# Side-chain swaps in a minibinder for ketohexokinase

The target, a gammaproteobacterial ketohexokinase (possibly one domain of it): MISDPAESVRAHPAGSVLGVGIAVLDLVNEVEVYPAEDDEVRALALRRVRGGNVTNSLAVLSQLGHPCRWVGTLGDDAAADLILDDLAGHGIEARDAVRVPGGTTPTSSILLSRAGGSRTIVHFRDLPELSAEDFGRVSLAGLARVHFEGRNPQETARMIRRVREEAPEVPISVELEKHRPGIEALLHGPQVLLASRAYAHAVGFEDPDAFLEDLLMHSDARLCVVARGAEGAAFLERGGHVQRVPAYVPTRVVDTLGAGDVFNAGVIHGLLEDLPAAEAVEQAVKLAGLKCGHPGIVTERASPPISDRT

The starting design, a 74-residue minibinder: MTKEERLAYNSRVIHGFEIRLDSLAIQIAMVQIKIEDGPTPALEAELAALQQRSADVAAEFDRTYERFLAQNRQ

Predicted starting complex, target first:
């Protein structure tokens, strides 16, 4: 954690947040003009950006003063070293990360064209995700919460069951972004489900009320939340009614990158502060909105006046 | 230091500034939320201090970045 003496350290007596999900290294090359096939061009800038929805949320939670731990798989390559350096710089403990021998850390090669505004992405993913067996070696002592990325459904469901059986007092949240085969197994055990609009659409819902009612009905959750971007958010507590929270519109919208991960971190933060669900979601919408009004560091520092590298 | 080693070092330094500024942005946003709920002189002072620290770090980042660009020119 980066700490400044003038900045009061907010101790959280409930313990640390354990995040489980993938980490990815995005290599962003900004070029003036999109190259022809077989061409060679010089990049104007190169950025290395750690990705992964749970790791992005943990970075925000660490910045808000919560002790954070991450567990997932990494290759035994330079990309893994960069991700570990980034996590350490954010104060996120990653000693439980599994380095897969001979493995290649997931990467995205991104070509960002200034002239045309295009973004071309090549994904490489060949690394096994964290197994429930490897998760079994992770200590559950001292945890305030476990937060899972909604992926790898069979293994993740086994991890959730372990937490429920061995640390039943520790709340579980799951992020639902993509409708992956078998994802429904992750609806059993978590107290909190954090869904994207894309997930709602993928499972067949345009109406947030209908979506949240269906999600709650088919889950063990006590709180279901759906992020709605420019429309804010909606949530449903078990035994309650769907409530909608309007978007927070900053004076100027500058950068929406990672807004969903900031929102999820804001909800988790509010719950860690023992806020009622309505207040936690309202705070999260404001945090995500204010973050969108703040220029990204790369955008602000990286280039002449019109460059946006992210 | 080799050119490769210098570029790697510069990249880590730049990344460190990025983390510091991003952290300050989140802290500023949280204090702004608290002020919306009820401004107090203590909260306003905290916001001003965070904003000043963010400006100071950004200025240091700008100076450092310009120095690295100067090192890399042909």
């Amino acid at each position: 954690m980066i700490s400044d003496p003038a900045e009061s350290v907010r101790a959280h007596p409930a313990g640390s947040v354990l995040g489980v999900g993938i980490a990815v290294l995005d290599l962003v090359n900004e070029v003036e003009v999109y190259p022809a096939e077989d061409d060679e061009v010089r990049a104007l800038a190169l950025r290395r950006v750690r990705g992964g929805n749970v790791t992005n949320s943990l970075a925000v939670l660490s910045q808000l003063g919560h002790p954070c731990r991450w567990v997932g798989t990494l290759g035994d390559d330079a990309a893994a070293d960069l991700i570990l350096d980034d996590l350490a710089g954010h104060g996120i403990e990653a000693r439980d990360a599994v380095r897969v021998p001979g493995g290649t850390t997931p990467t995205s090669s991104i070509l960002l064209s200034r002239a045309g505004g295009s973004r071309t992405i090549v994904h490489f993913r060949d690394l096994p995700e964290l197994s429930a067996e490897d998760f079994g070696r992770v200590s559950l002592a001292g945890l305030a919460r476990v937060h899972f990325e909604g992926r790898n459904p069979q293994e993740t469901a086994r991890m959730i069951r372990r937490v429920r059986e061995e640390a039943p007092e520790v709340p579980i949240s799951v992020e639902l972004e993509k409708h992956r085969p078998g994802i429904e197994a992750l609806l059993h055990g978590p107290q909190v489900l954090l869904a994207s609009r894309a997930y709602a659409h993928a499972v067949g819902f345009e109406d947030p009320d209908a979506f949240l009612e269906d999600l709650l009905m088919h889950s063990d959750a006590r709180l279901c939340v759906v992020a709605r971007g420019a429309e804010g958010a909606a949530f449903l507590e078990r035994g309650g009614h769907v409530q909608r929270v309007p978007a927070y519109v900053p004076t100027r919208v500058v950068d929406t990158l990672g807004a969903g991960d900031v929102f999820n971190a804001g909800v988790i933060h509010g719950l860690l502060e023992d806020l009622p669900a309505a207040e936690a979601v309202e705070q999260a919408v404001k945090l995500a909105g204010l973050k969108c009004g703040h220029p990204g560091i790369v955008t602000e520092r990286a280039s002449p006046p019109i460059s946006d590298r992210t | 230091m080799t050119k490769e080693e210098r570029l790697a070092y510069n990249s880590r330094v730049i990344h460190g500034f990025e983390i510091r500024l991003d952290s300050l942005a989140i802290q500023i946003a949280m204090v702004q939320i608290k002020i919306e709920d009820g401004p107090t002189p203590a909260l306003e002072a905290e916001l001003a201090a965070l904003q000043q620290r963010s400006a100071d770090v950004a200025a240091e980042f700008d100076r450092t970045y310009e120095r690295f660009l100067a090192q890399n020119r042909q």

The site combines target helices, bearing Gln63, Asp86, His90 and the stretch from Gln283 to Lys291, with a loop that includes His294, Ile297 and Arg301. The binder's first helix lays Ile19, Ile26, Met30 and Ile33 against this surface, while its Asp22 and Glu36 form salt bridges with target Lys291 and Lys286. Its second helix meets the loop through Phe61 and Asp62.

All structures and outcomes are computed rather than measured, with changes in binding reflecting how a structure predictor rates each interface. Every round modifies the incumbent, the best design so far.

## Round 1: I19K and E36A

Together, I19K and E36A make predicted binding much weaker. Binder Ile19 rests on target Gly89 and His90, whereas lysine only grazes His90. Alanine at 36 gives up the salt bridge to target Lys286 and a hydrogen bond to Tyr248. The binder shifts, and either swap could be responsible.

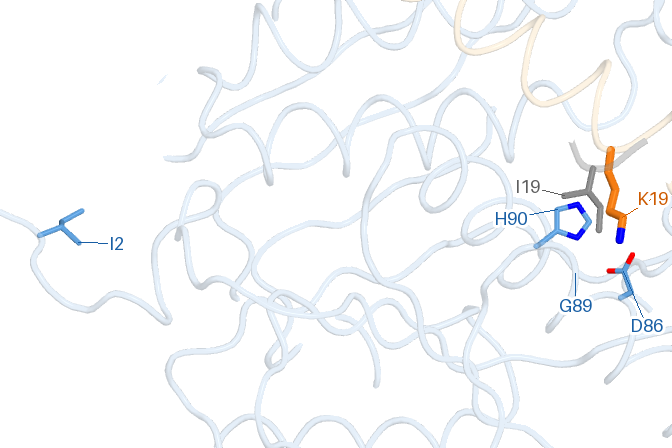
I19K, with the old side chain gray, the new one orange, and target residues including Asp86, Gly89 and His90 blue. In every panel, a dashed line is a polar contact in that particular model; some don't hold up in repeat predictions, and the text doesn't count them.

## Round 2: R53F

R53F leaves predicted binding about the same. Neither arginine nor phenylalanine at this second-helix position makes steady contact with the target, so the ring probably has nothing to bury itself against. The starting design remains the incumbent.

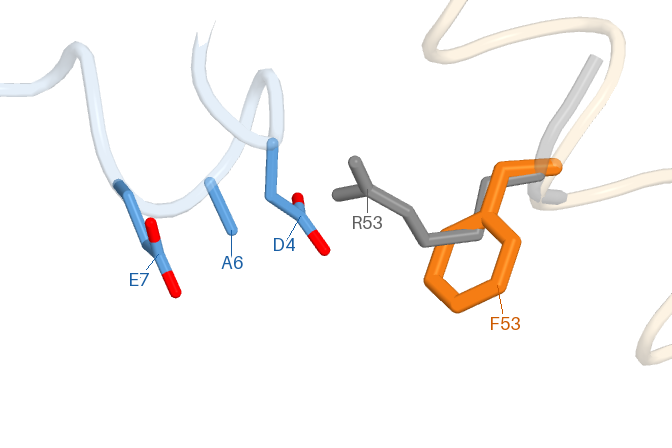
R53F, shown with target Asp4, Ala6 and Glu7.

## Round 3: Q27R

With Q27R, predicted binding is essentially unchanged. Binder Gln27, on the first helix, only brushes target Gln63, and arginine does likewise. The added positive charge finds no steady partner, and the swap is not kept.

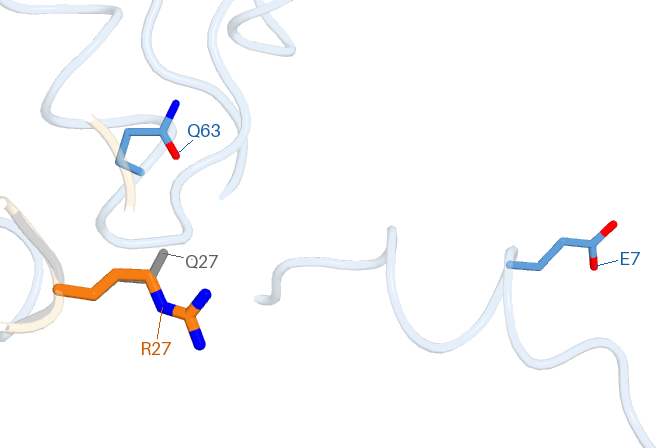
Q27R, shown with target Glu7 and Gln63.

## Round 4: I26Y

Predicted binding is weaker after I26Y. Binder Ile26 nestles among target Val60, Gln63, Leu64 and Lys291. Tyrosine trades Leu64 for Leu287, the binder moves, and its Ser23 and Met30 lose their contacts with target Gln63 and Leu287, respectively. The ring may be too bulky for this spot.

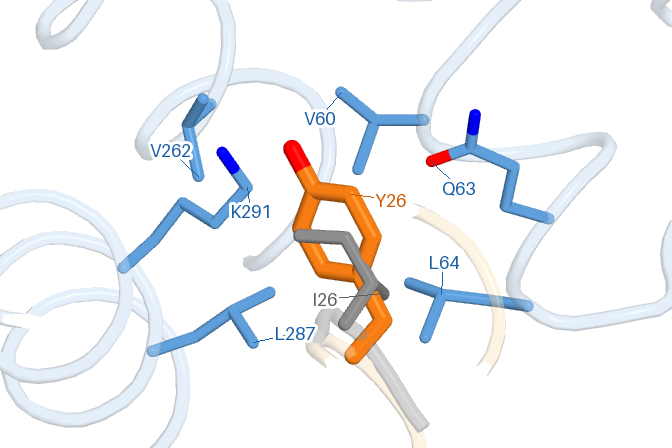
I26Y amid target Val60, Gln63, Leu64, Leu287 and Lys291.

## Round 5: R53Y

R53Y makes no appreciable difference to predicted binding. Tyrosine, like arginine, has no lasting hold on the target. Contacts change elsewhere, including a new salt bridge from binder Arg12 to target Asp85, but the incumbent stands.

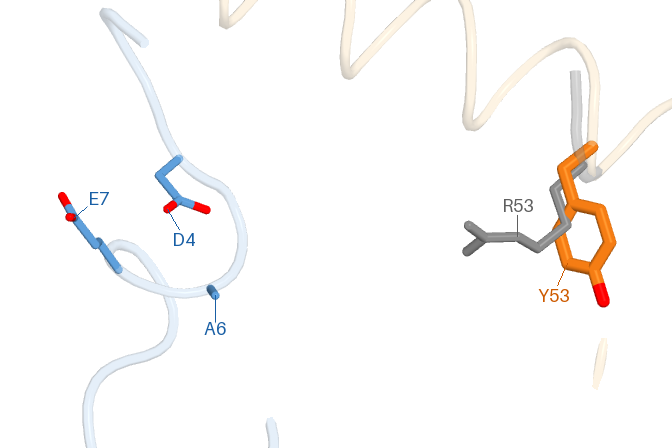
R53Y, shown with target Asp4, Ala6 and Glu7.

## Round 6: E18M

Predicted binding holds about level with E18M. Binder Glu18 lies against target Ile297, while methionine meets Ala302 instead as the binder repositions. Exchanging one loop contact for another seems to be an even trade, and glutamate stays.

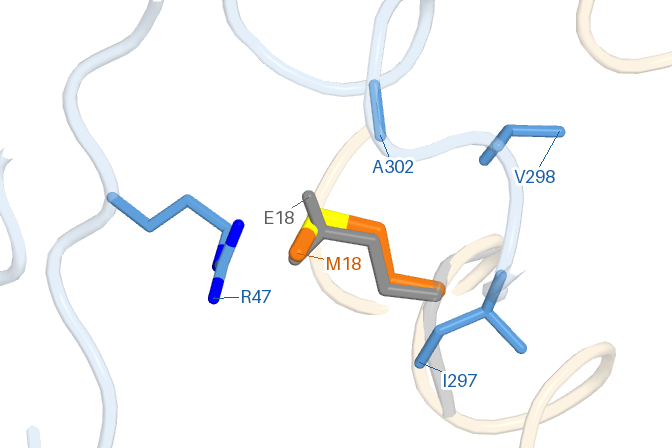
E18M, shown with target Ile297, Val298 and Ala302.

## Round 7: N10Q

N10Q gives stronger predicted binding. Binder Asn10, early in the first helix, has no steady partner, but glutamine, one methylene longer, reaches target Pro305. The binder shifts, and its Asp22 loses the hydrogen bond to target Gln63 and the salt bridge to Lys291. The new hold on the loop plausibly outweighs those losses. This variant becomes the incumbent.

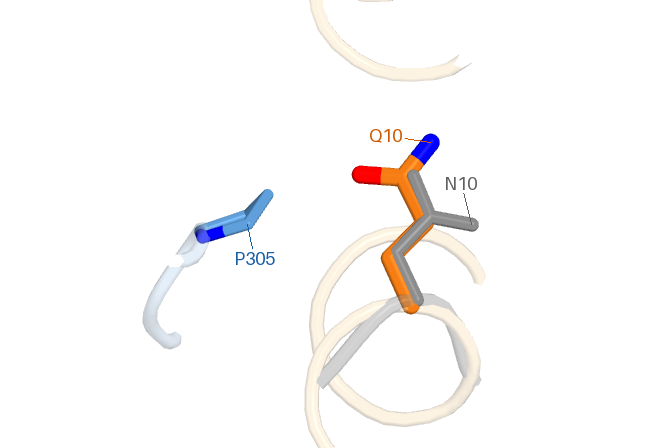
N10Q beside target Pro305.

## Round 8: D37W

After D37W, predicted binding is far weaker. Binder Asp37 lightly touches target Lys286, while tryptophan merely skims Leu275 and Gln283. The binder moves, regaining its Asp22 salt bridge but pulling its Phe61 off target Arg301. Replacing a negative charge near lysine with a large, poorly packed ring may explain the drop.

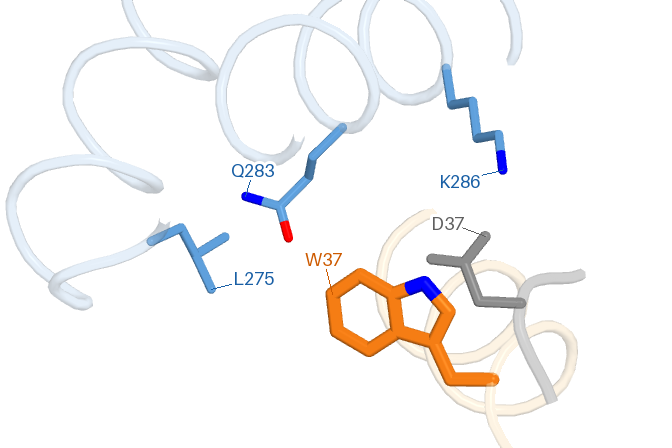
D37W, shown with target Leu275, Gln283 and Lys286.

## Round 9: A25L

Predicted binding is stronger with A25L. Binder Ala25 touches only target His294, whereas leucine also lies against Lys291, whose long carbon stem offers a nonpolar surface. Binder Asp22 recovers its bonds to target Gln63 and Lys291, and binder Met30 reaches target His269. Leucine probably fills space that alanine leaves empty, and it joins Gln10 in the incumbent.

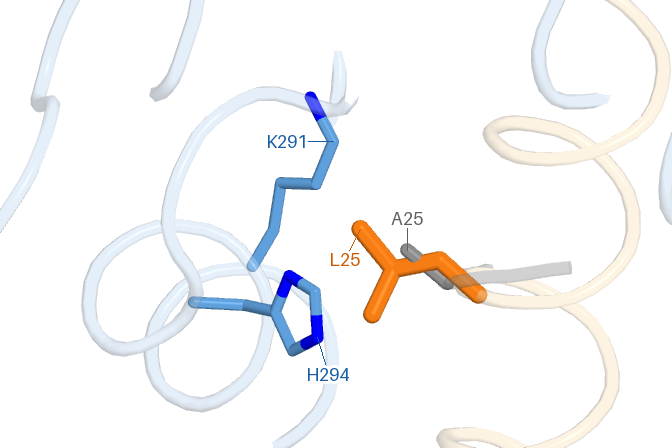
A25L beside target Lys291 and His294.

## Round 10: I19L

I19L makes predicted binding much weaker. Leucine meets target Gly89 and His90 just as isoleucine does, so the contacts do not explain the result. The binder does shift, suggesting that moving the side chain's branch point disturbs a close fit. Equal size and similar hydrophobicity do not make residues interchangeable.

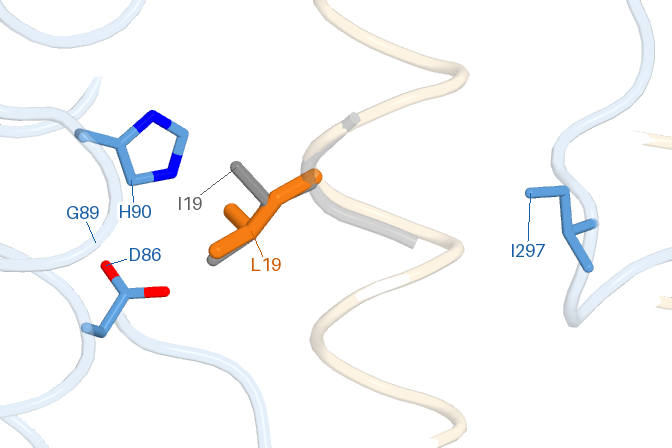
I19L, shown with target Asp86, Gly89, His90 and Ile297.

## Round 11: D22E and A29L

The pair D22E and A29L yields stronger predicted binding. Binder Glu22 keeps the salt bridge to target Lys291 but lacks aspartate's hydrogen bond to Gln63. Binder Ala29 touches only target Leu290, whereas leucine spans Leu287, Leu290 and Lys291. Fuller nonpolar packing is a reasonable explanation, though neither swap is tested alone. Both enter the incumbent.

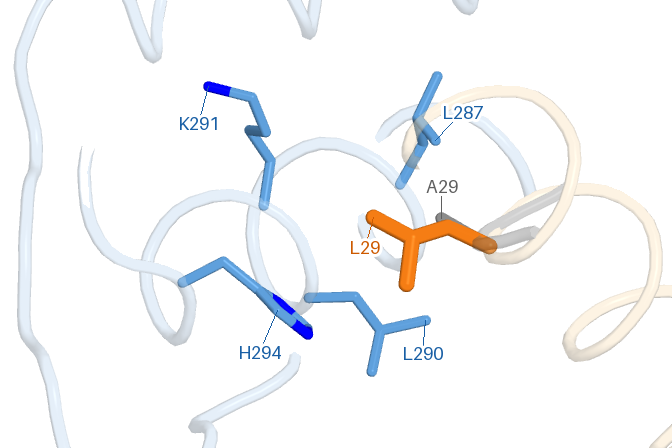
A29L amid target Leu287, Leu290, Lys291 and His294.

## Round 12: H15N and I19H

Predicted binding is far weaker when H15N accompanies I19H. Binder His15 leans on target Asp86 and hydrogen-bonds to it, while asparagine makes no steady contact. The new histidine at 19 hydrogen-bonds to target Asp86 and His90, yet the binder moves and its Leu7, Gln10 and Tyr65 lose contacts with the target loop. The swaps cannot be judged separately, but the new hydrogen bonds evidently do not compensate.

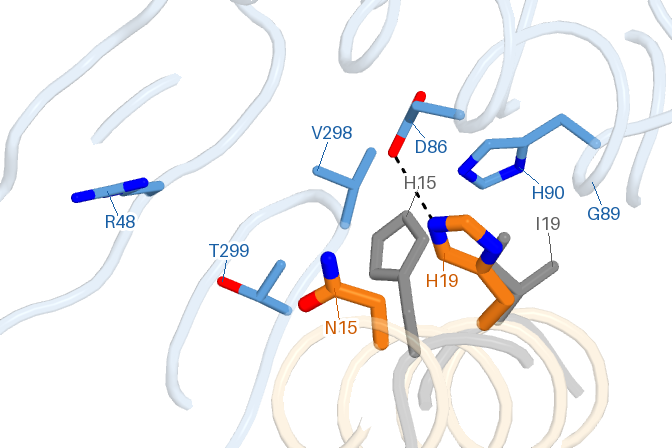
I19H and H15N, shown with target Asp86, Gly89 and His90.

## Round 13: Q27I

Q27I results in weaker predicted binding. Isoleucine, like glutamine, only brushes target Gln63, so local contacts offer little explanation. Farther away, binder Gln10 loses target Pro305. The incumbent keeps Gln27.

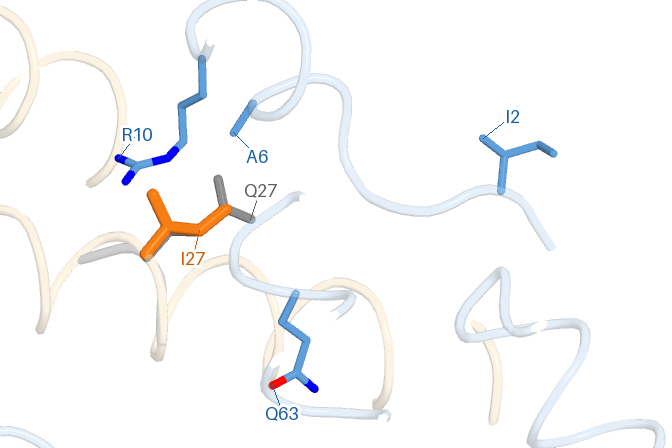
Q27I, shown with target Ile2, Ala6, Arg10 and Gln63.

## Round 14: Q27E

With Q27E, predicted binding is much weaker. Glutamate loses even the light touch on target Gln63, and binder Leu7, Gln10 and Phe68 let go of target Pro304 or Pro305. Since arginine is tolerated in the starting design, position 27 may prefer a polar side chain without negative charge, although the link to these distant losses is unclear.

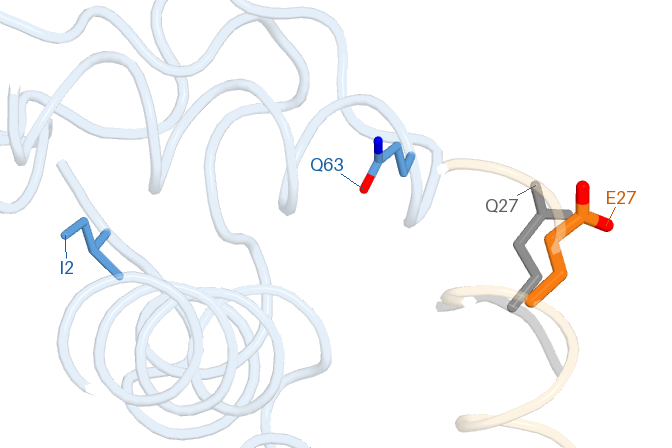
Q27E, shown with target Ile2 and Gln63.

## Round 15: L7R

L7R leaves predicted binding roughly where it is. Binder Leu7 sits on target Pro304, while arginine lies against Ile306. Binder Ile14 moves from target Pro305 to Pro304, and binder Gln10 and Tyr65 lose contact with target Pro305 and Arg301, respectively. This end of the interface seems to allow alternative packing, but the incumbent is unchanged.

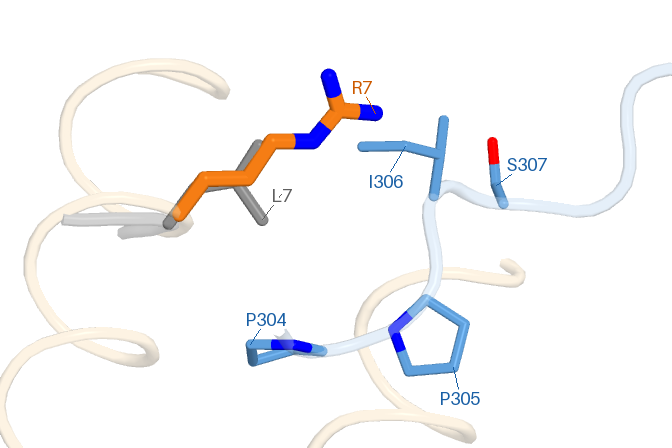
L7R beside target Pro304, Pro305, Ile306 and Ser307.

## Round 16: L29V and Y65A

Combining L29V with Y65A makes predicted binding far weaker. Valine at 29 retains target Leu287 and Leu290 but falls short of Lys291. Alanine at 65 gives up tyrosine's packing against target Arg301 and Pro305 and its hydrogen bond to the Ala302 backbone. Binder Ile14, Phe68 and Asn72 also lose target Pro305. Both swaps remove contacts, so either may contribute.

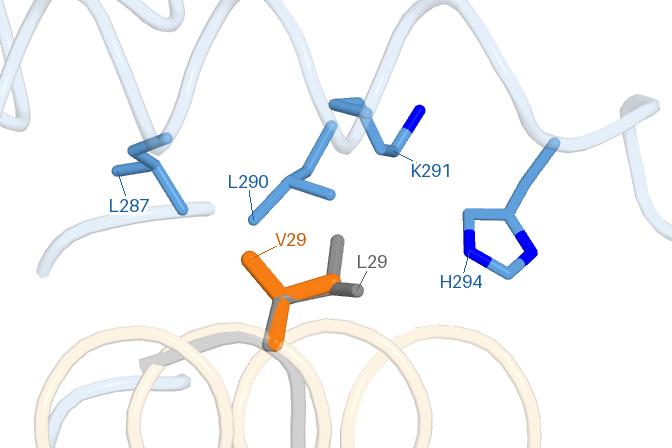
L29V amid target Leu287, Leu290, Lys291 and His294.

## Round 17: I19K

Predicted binding is weaker with I19K alone. Lysine keeps isoleucine's contacts with target Gly89 and His90 and adds a salt bridge to Asp86. However, binder His15 loses its hydrogen bond to that aspartate, and binder Gln10 and Ile14 come off target Pro305. The new charge may displace an existing interaction while fitting less well than isoleucine.

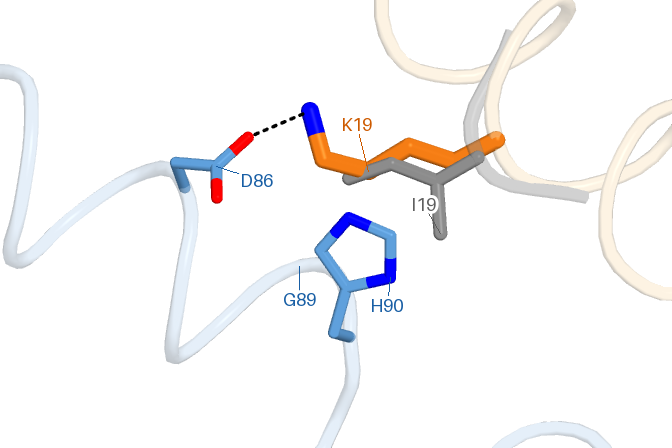
I19K beside target Asp86, Gly89 and His90.

## The resulting design

The best design carries N10Q, D22E, A25L and A29L. Its predicted binding is much stronger than the starting design's, and its interface is modelled with confidence.

Its sequence: MTKEERLAYQSRVIHGFEIRLESLLIQILMVQIKIEDGPTPALEAELAALQQRSADVAAEFDRTYERFLAQNRQ

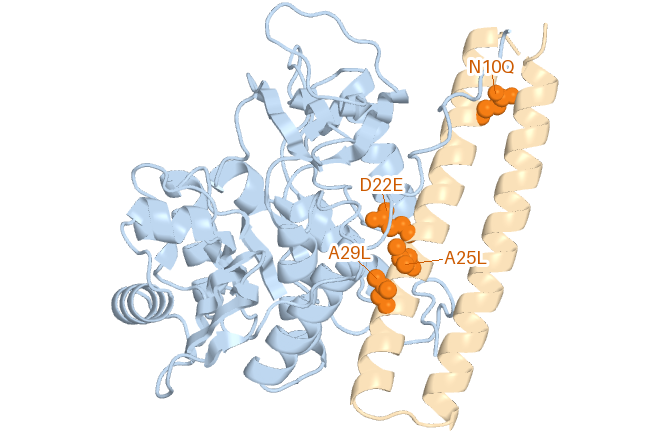
The final complex, with the target pale blue, the binder pale orange and side chains that differ from the start as orange spheres.

## What this target wants from a binder

The predictions favor an aliphatic face on the binder's first helix. Its Leu25, Ile26, Leu29, Met30 and Ile33 cover the target surface around Leu64, Leu287, Leu290 and Lys291. Leucine beats alanine at 25, and at 29 when paired with D22E, while tyrosine at 26 fares worse. Against target Gly89 and His90, binder Ile19 is preferred to every replacement tried, even leucine.

Around this face, the favored model pairs binder acids with target bases: Glu22 with Lys291, Glu36 and Asp37 with Lys286, and Asp62 with Arg301. Binder His15 hydrogen-bonds to target Asp86. The target loop around Pro305 is held by binder Gln10, Ile14 and Asn72 and the aromatic Tyr65 and Phe68, and many variants with weaker predicted binding loosen that hold.

The predictions argue against tryptophan at binder position 37, isoleucine or glutamate at 27, and shrinking 29 and 65 together. The swaps tried at 7, 18 and 53 offer no gain, and a new salt bridge or hydrogen bond should always be weighed against the contacts lost elsewhere.